# Substitutions in a minibinder against the ferric uptake regulation protein

The target was the bacterial ferric uptake regulation protein.

Target sequence: MEVNNIIDHLTQHGVKPSPQRLNIYKYLIEEKNHPTVDTIFKDLIGAMPTLSKTTVYNTLKLFIDKGVAKVINIENNETRYDADTSIHGHFKCEKCLKVFDINIDMSEIKTLDISGFLIKETHFYLKGICKKCRSD

Starting binder sequence: QEVELEATVSVVTEKGKKVTATQPLKVEEGAKLKVLRVVEDGKLKVIVIASDGTRREITVPLN

Here is the predicted structure of the unmutated complex.
């Protein structure tokens, strides 16, 4: 995605572009590595020496609030982020700790009206050992 | 060759309630998964159907 397309996308969602916001968003869509705040910070500090972990966190919070990123909560105390807001699943390898996308078909077989229990989000996760780690 | 997985469904309701349910899942290596969602009687049922014929239900109570 070109920088101008990123600027348009963020602006359409109510995110005022800034160099820090553009670089963090670009990181998410290019690396596709489901990073934590620490991972983003470590990977970007070389190019952005004044970057802080607080800035990364606040930027990601803004992205989530504005719908250009989402949280991936596979572990209780490990928050990861994903710029792909489409419905899909995630697999975490318990050996290498990498998170992979999985394709899911969220189909509704039977619908009942359950007023008062409107579901906002449904997340599907797998944990296991990935192919590489099984063979090592 | 079977692989052992842990399948988790997490739901956030409009009122902000977060509910999680986890089930073990054994499937043949390379199996493809389909995930079906059924909401009934204040519960979310998530049915995992593997191409190897494996079927697992995960029930998440919403009330």
């Amino acid at each position: 995605m070109e920088v101008n397309n990123i600027i348009d996308h963020l602006t359409q969602h109510g995110v005022k572009p800034s160099p820090q916001r553009l670089n963090i968003y670009k990181y998410l869509i290019e690396e596709k590595n489901h990073p934590t705040v620490d991972t983003i910070f470590k990977d970007l500090i070389g190019a952005m020496p004044t970057l802080s972990k607080t800035t990364v966190y606040n930027t990601l919070k803004l992205f989530i609030d504005k719908g250009v990123a989402k949280v991936i909560n596979i572990e209780n105390n490990e928050t990861r982020y994903d710029a792909d807001t489409s419905i899909h699943g995630h697999f975490k390898c318990e050996k290498c700790l990498k998170v992979f996308d999985i394709n899911i078909d969220m189909s509704e077989i039977k619908t009942l009206d359950i007023s008062g229990f409107l579901i906002k989000e449904t997340h599907f996760y797998l944990k296991g050992i990935c192919k590489k780690c099984r063979s090592d | 060759q079977e692989v052992e997985l842990e399948a988790t469904v997490s739901v956030v309701t409009e009122k902000g309630k977060k509910v999680t349910a986890t089930q073990p899942l054994k499937v043949e290596e390379g199996a493809k998964l389909k995930v079906l969602r059924v909401v009934e009687d204040g519960k979310l049922k998530v049915i995992v159907i593997a191409s190897d014929g494996t079927r697992r239900e995960i029930t998440v109570p919403l009330n």

All structures and effects on binding described here were computed, not measured.

Step 1. L5E, A7R and E40V were applied to the starting design. Binder L5 had rested on target F91 and A7 on target F124, while E40 only grazed target K110. The variant ranked lower and was set aside. It could not be placed on the target with confidence, perhaps because two charges had been put against aromatic rings.

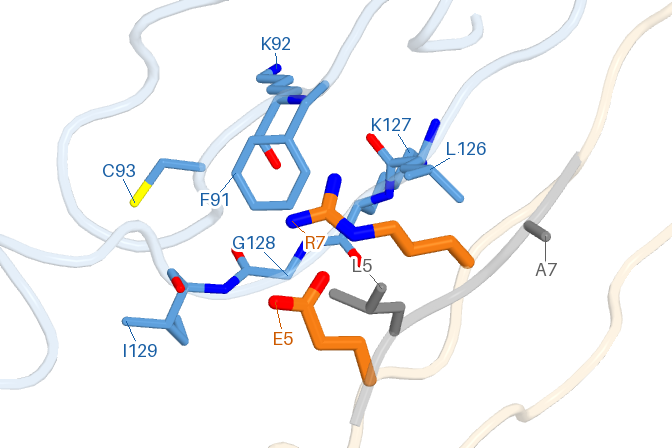
A7R and L5E laid onto the earlier pose near target F91, L126 and K127, with old side chains gray, new ones orange and target residues blue. Only one of the repeated predictions is pictured each time, with dashes for its possible hydrogen bonds; the text counts only contacts that most of the models share.

Step 2. E2P, A7V and V11Y changed a residue that brushed target R134 and two that lay against target F124 and I119. Together they were predicted to weaken binding and were dropped. No reliable pose emerged. Proline may have disturbed the binder's first strand, or the larger side chains may have crowded the interface.

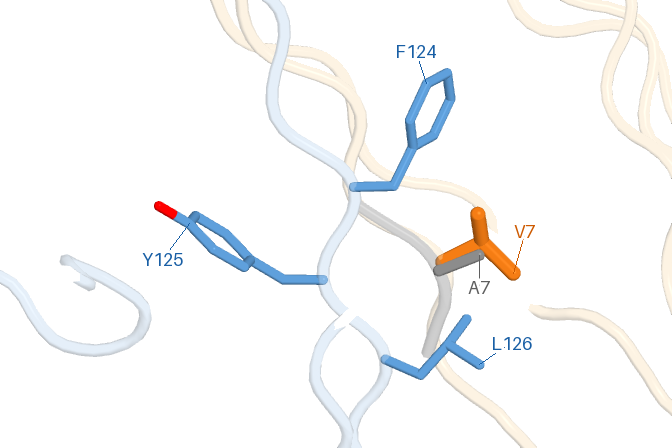
A7V beside target F124, Y125 and L126.

Step 3. L5A, L44M and L62S replaced three leucines. Binder L5 had touched target F91, L44 had scarcely reached target T122, and L62 had covered target F117 and I119. This design ranked lower, so the starting design stayed. Its pose was uncertain, and lost hydrophobic surface at positions 5 and 62 was a plausible cause.

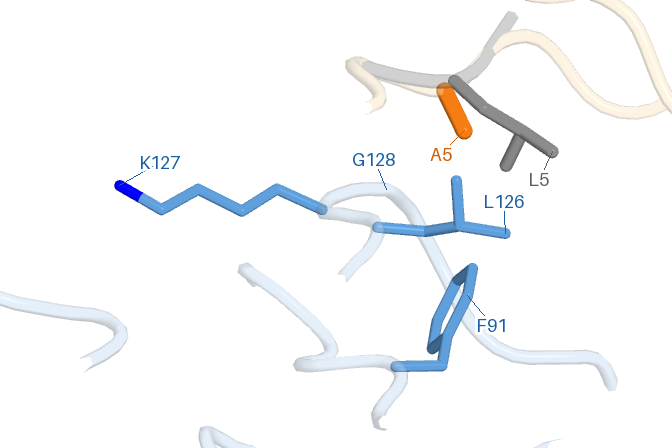
L5A beside target F91, L126, K127 and G128.

Step 4. R37Y was made alone, in the binder's third strand. The arginine had formed backbone hydrogen bonds with target S107 and I109, and had both bonded to and leaned on target T122. The substitution was predicted to strengthen binding, and the variant became the working design. Y37 packed against target I109 and T122, with a backbone hydrogen bond to S107. Binder T13 gained contact with target F117, and binder L33 and G42 gained backbone bonds to target D105 and S115, although L36 left target I109. An uncharged ring probably suited this partly hydrophobic site better than arginine did.

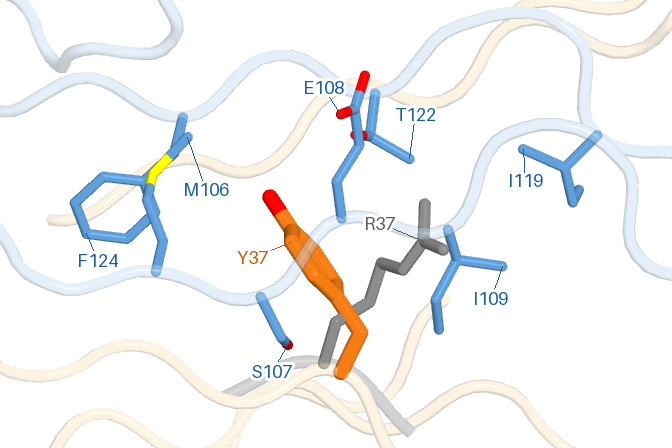
R37Y among target S107, I109, T122 and F124.

Step 5. S10T, E29M, Y37L and L44A came together. Binder S10 had paired its backbone with target H123, E29 had formed a salt bridge with target R134, Y37 had lain on target I109 and T122, and L44 on target I114. The set was predicted to diminish binding and was not kept. With no dependable pose, the loss could not be traced to any one substitution.

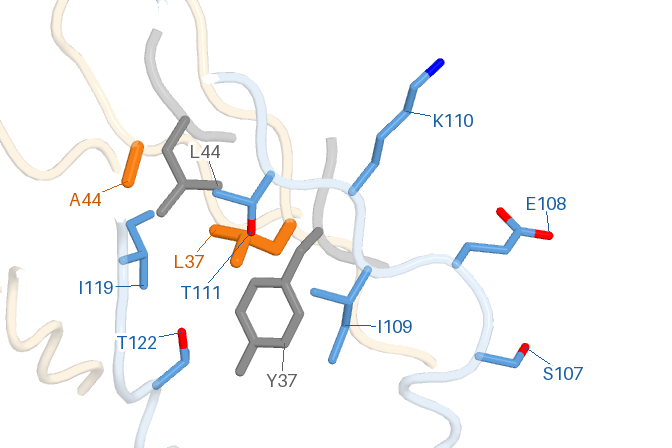
Y37L and L44A near target I109, I119 and T122.

Step 6. L5Q, K17F and G42T altered the binder's contact with target F91, a faint touch on target F117 and a backbone bond to target S115, respectively. The result ranked far lower than the working design. The complex was not confidently modelled. A polar residue at position 5 may have been costly, as may the loss of a flexible loop glycine.

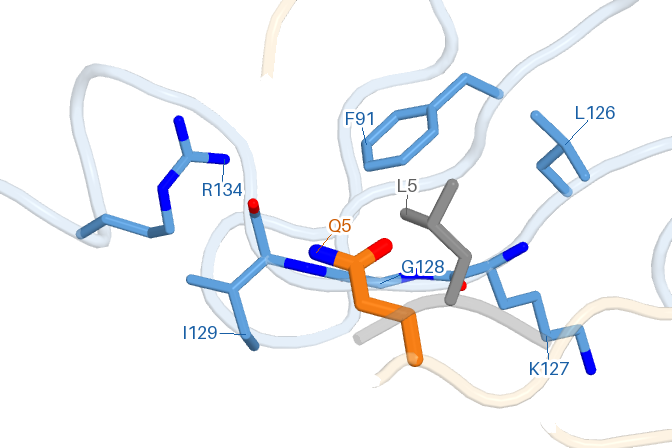
L5Q laid onto the earlier pose near target F91, L126 and R134.

Step 7. V12K, T13D and G16V were combined. Binder V12 had made backbone bonds with target K120 and E121 and packed on the latter, T13 had touched target F117, and G16 had no consistent partner. They were predicted to weaken binding greatly and were discarded. No trustworthy pose resulted, but aspartate, being charged and poorly suited to strands, was a possible liability beside target F117.

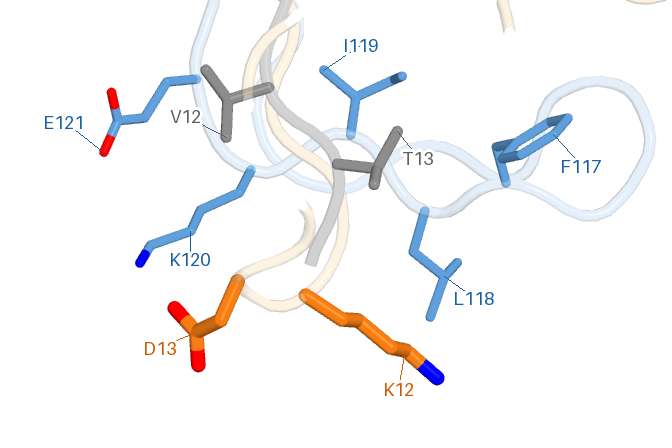
V12K and T13D laid onto the earlier pose along target F117 to E121.

Step 8. A7V, V12E and Y37V changed the binder residues lying on target F124, on E121, and on I109 and T122, respectively. The variant ranked much lower, leaving the working design unchanged. Its placement was unresolved. The new glutamate may have been repelled by target E121, and valine may have been too short at position 37.

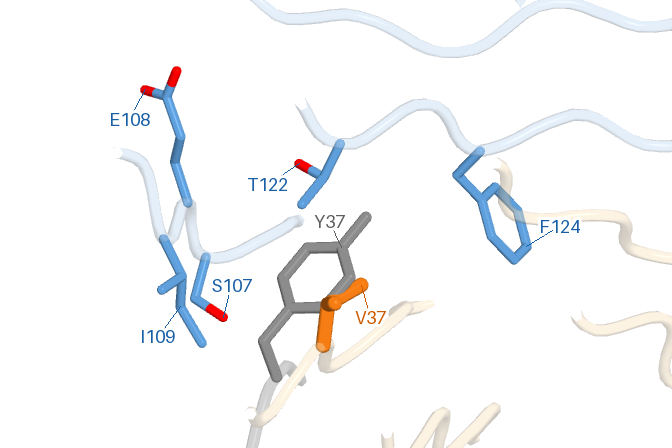
Y37V laid onto the earlier pose near target I109, T122 and F124.

Step 9. V12T alone replaced the valine that paired with target K120 and E121 and packed on E121. It ranked about level with the working design and was not adopted. T12 kept both backbone bonds but lost the packing, and binder S10 stopped packing on target H123. The backbone pairing seemed to matter more here than the side-chain contact, at least for a residue of similar shape.

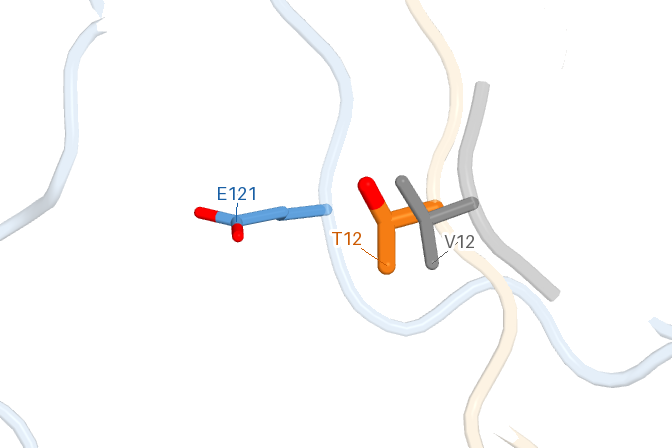
V12T beside target E121.

Step 10. The substitutions were K17Q, L33T and V38I. Binder K17 had only skimmed target F117 and V38 had no steady contact, whereas L33 had packed on target I104 and paired its backbone with D105. Binding was predicted to weaken sharply, and the set was dropped. There was no reliable pose, though a smaller, polar threonine might have covered target I104 poorly.

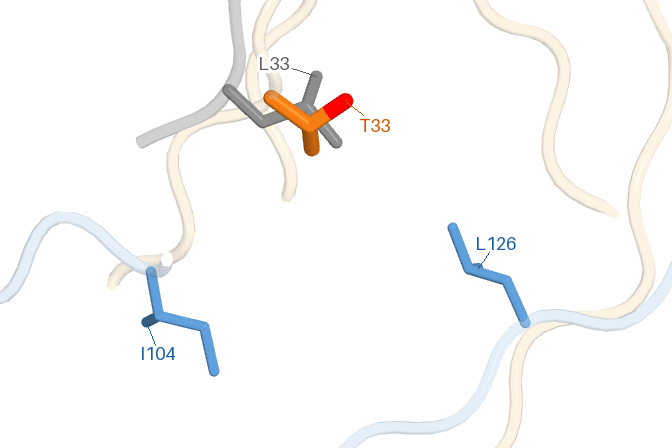
L33T beside target I104 and L126.

Step 11. V12I, T13E, E14R and K43R were introduced together. Binder residues 12 to 14 had run along target F117, L118, K120 and E121, while K43 barely reached target I114 and S115. This variant ranked far lower and was not carried forward. Its pose was uncertain. Possible reasons included a charge facing target F117 and an arginine near target K120.

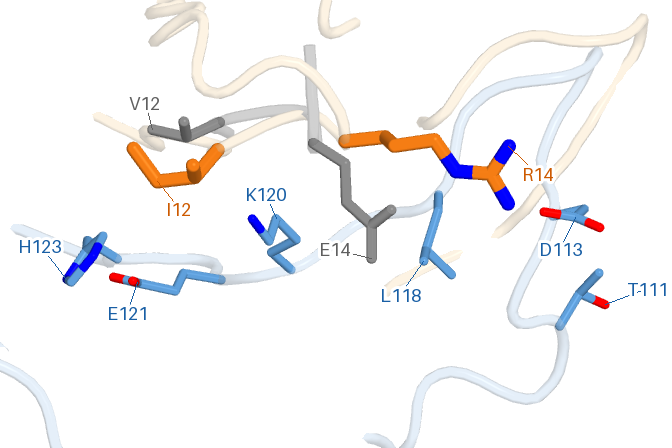
V12I and E14R near target L118, K120 and E121.

Step 12. E6K, T8Q and E29K changed three polar residues. Binder E6 had paired its backbone with target K127, T8 had paired with and packed on target Y125, and E29 had formed a salt bridge with target R134. The trio was predicted to boost binding greatly and gave the new working design. Both backbone pairings survived. K6 added packing and a salt bridge with target E94, and Q8 added hydrogen bonds to target K127 and the backbone of I74. Binder L33 and L62 gained contact with target L126 and I119, while a few contacts elsewhere lapsed. The new polar links probably outweighed any repulsion between binder K29 and target R134, though this step could not separate the three effects.

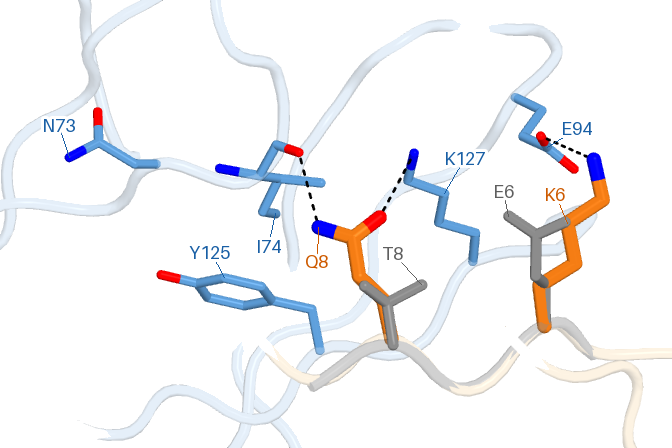
T8Q and E6K with target I74, E94, Y125 and K127.

Step 13. L5I, S10Y, K18T and L62F followed. Binder L5 now lay only loosely near target F91 and L126, S10 paired with target H123, K18 hydrogen-bonded to target N73 and N76, and L62 packed on target I114, F117 and I119. The combination ranked far lower and was discarded. No pose could be trusted, but the two new rings may have been too bulky, and threonine was probably too short to keep the lysine's bonds.

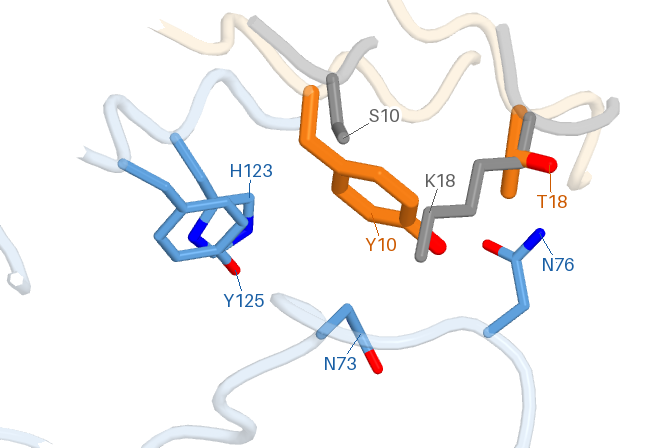
S10Y and K18T near target N73, N76, H123 and Y125.

Step 14. Q8T restored the original threonine in place of the glutamine that contacted target I74, Y125 and K127. It was predicted to diminish binding, so Q8 stayed. T8 retained the pairing and packing with target Y125 but lost the bonds to I74 and K127. New backbone bonds from binder V35 and Y37 to target S107 did not compensate. This single substitution suggested that glutamine's reach had contributed to the gain in step 12.

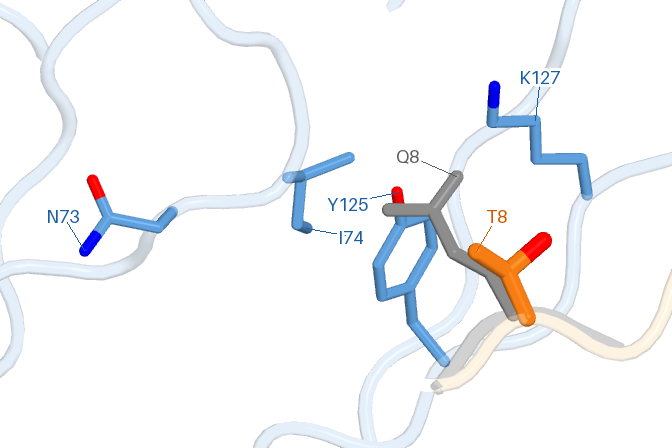
Q8T with target I74, Y125 and K127.

Step 15. V12K, E14R, K17L and K34Y were tried as a group. Binder V12 and E14 had bonded to the target backbone at L118, K120 and E121, K17 had brushed target F117, and K34 had rested on target D105. The design ranked much lower and was set aside. It lacked a dependable pose. Two added positive charges near target K120 may have been unfavorable.

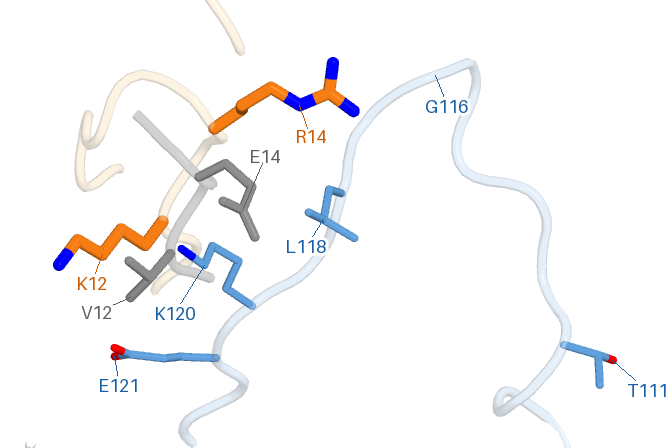
V12K and E14R near target L118, K120 and E121.

Step 16. S10N, K34L, Y37F and L44M replaced binder residues that had touched target H123, D105, I109 with T122, and I114, respectively. They were predicted to weaken binding substantially and were not retained. The pose was unresolved, and the earlier contacts did not explain so large a loss.

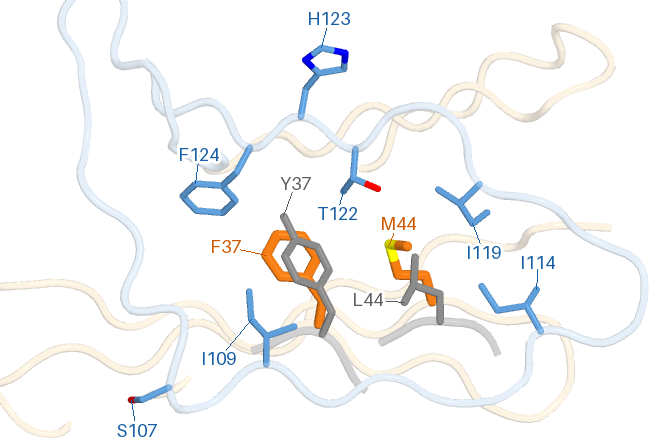
Y37F and L44M near target I109, I114, I119 and T122.

Step 17. T13I, K29E, L36K and Y37L were made together. Binder T13 had touched target F117, K29 had sat near the like charge of target R134, L36 had no steady partner, and Y37 had packed on target I109 and T122. The variant ranked higher and became the working design. I13 stayed on target F117, and E29 regained its salt bridge with target R134. L37 packed on target L112 and T122 and paired its backbone with E108. Binder K36 and K34 both met target E108, K34 through a salt bridge, while L44 left target I114. Better charge matching probably helped, but no substitution could be credited alone. Y37L had also appeared in the lower-ranked set of step 5, so its value may have depended on context.

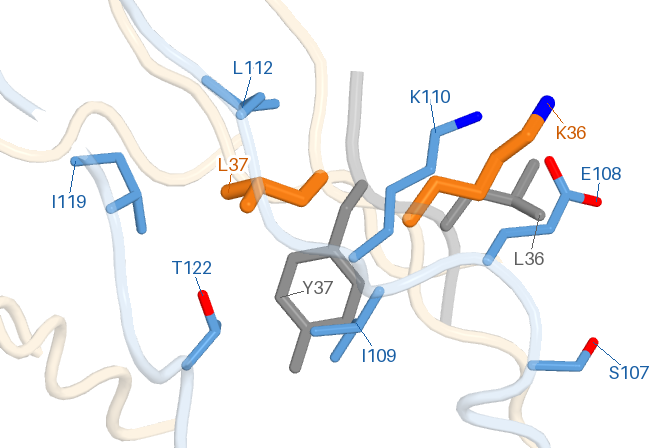
Y37L and L36K near target E108, I109, L112 and T122.

Step 18. K6Y alone replaced the lysine that packed and formed a salt bridge with target E94 and paired its backbone with K127. Binding was predicted to diminish greatly, and K6 was kept. Y6 preserved the backbone pairing but lost both interactions with target E94, although binder L37 picked up target I109. The positive charge at position 6 therefore appeared to be important.

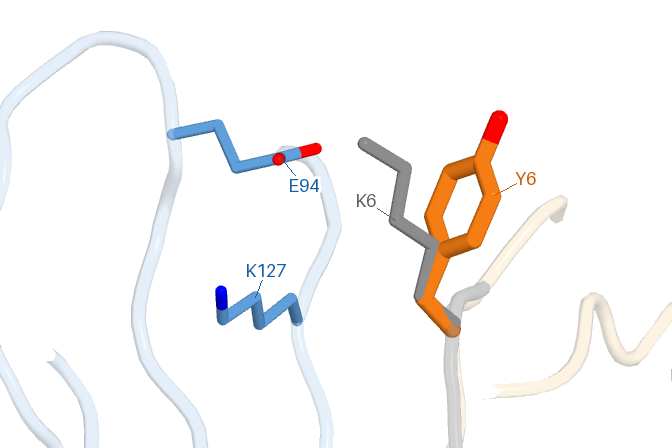
K6Y beside target E94 and K127.

Step 19. V11R, L33I and L37F changed three hydrophobic residues. Binder V11 had packed on target I119, L33 on target I104 and L126, and L37 on target L112 and T122. The variant ranked far lower and was dropped. R11 moved to target T122, bonding to it, and I33 lost target L126. F37 traded target L112 for I109 and lost the backbone bond with E108. Binder V12, I13 and E14 also lost contacts with target K120, F117 and L118. Arginine may have pried this end of the strand away, although its effect was not isolated.

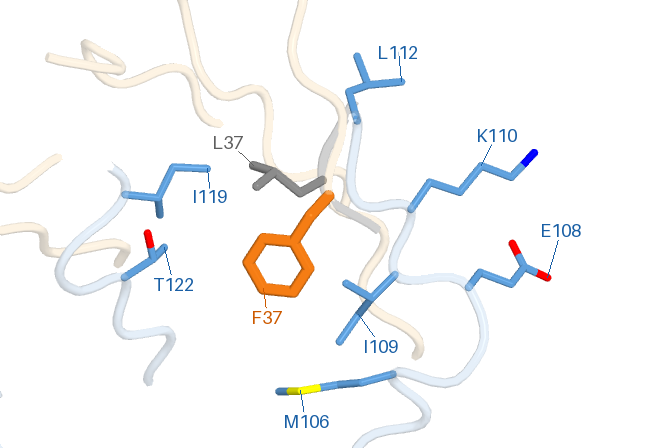
L37F among target E108, I109, L112 and T122.

The best design overall came from step 17. It ranked far higher than the start, had a confidently modelled interface, and differed by E6K, T8Q, T13I, L36K and R37L.

Final binder sequence: QEVELKAQVSVVIEKGKKVTATQPLKVEEGAKLKVKLVVEDGKLKVIVIASDGTRREITVPLN

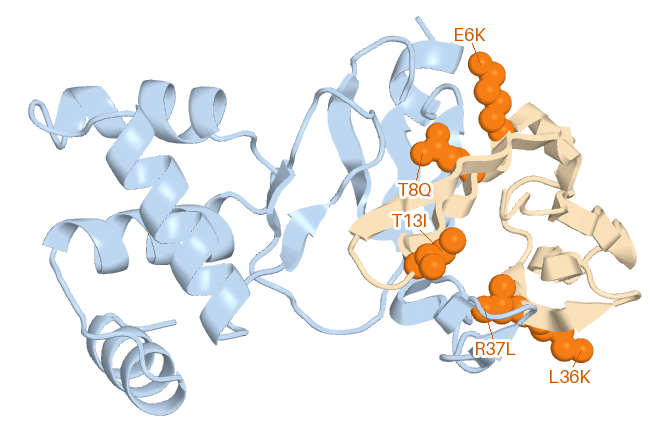
The final complex, with the target pale blue, the binder pale orange and the side chains that differ from the start as orange spheres.

The predictions favored a binder that paired backbones with the target in two places: binder positions 6 to 14 along target K127 to L118, and positions 33 to 37 along target D105 to E108. Between these ran a hydrophobic face. Binder A7, V9, V35 and V48 covered target F124, L5 and L33 met target L126, and V11 and L44 met target I119. Binder I13 and L62 lay on target F117, and L37 and V39 on target L112.

Single substitutions gave the clearest preferences. These were lysine at position 6 for target E94, glutamine at 8 to reach target I74 and K127, and tyrosine over arginine at 37, where leucine served in the final design. Position 12 tolerated threonine. Glutamate at 29 facing target R134, and lysines at 34 and 36 facing target E108, were supported only in combination.

The predictions disfavored removing the charge at position 6 or shortening the side chain at 8. Less certainly, because they were tried only in groups, they argued against charged or polar replacements at 5, 7, 11, 13, 33 and 62, charges at 12, arginine at 14, and bulky rings at 10, 11 and 62.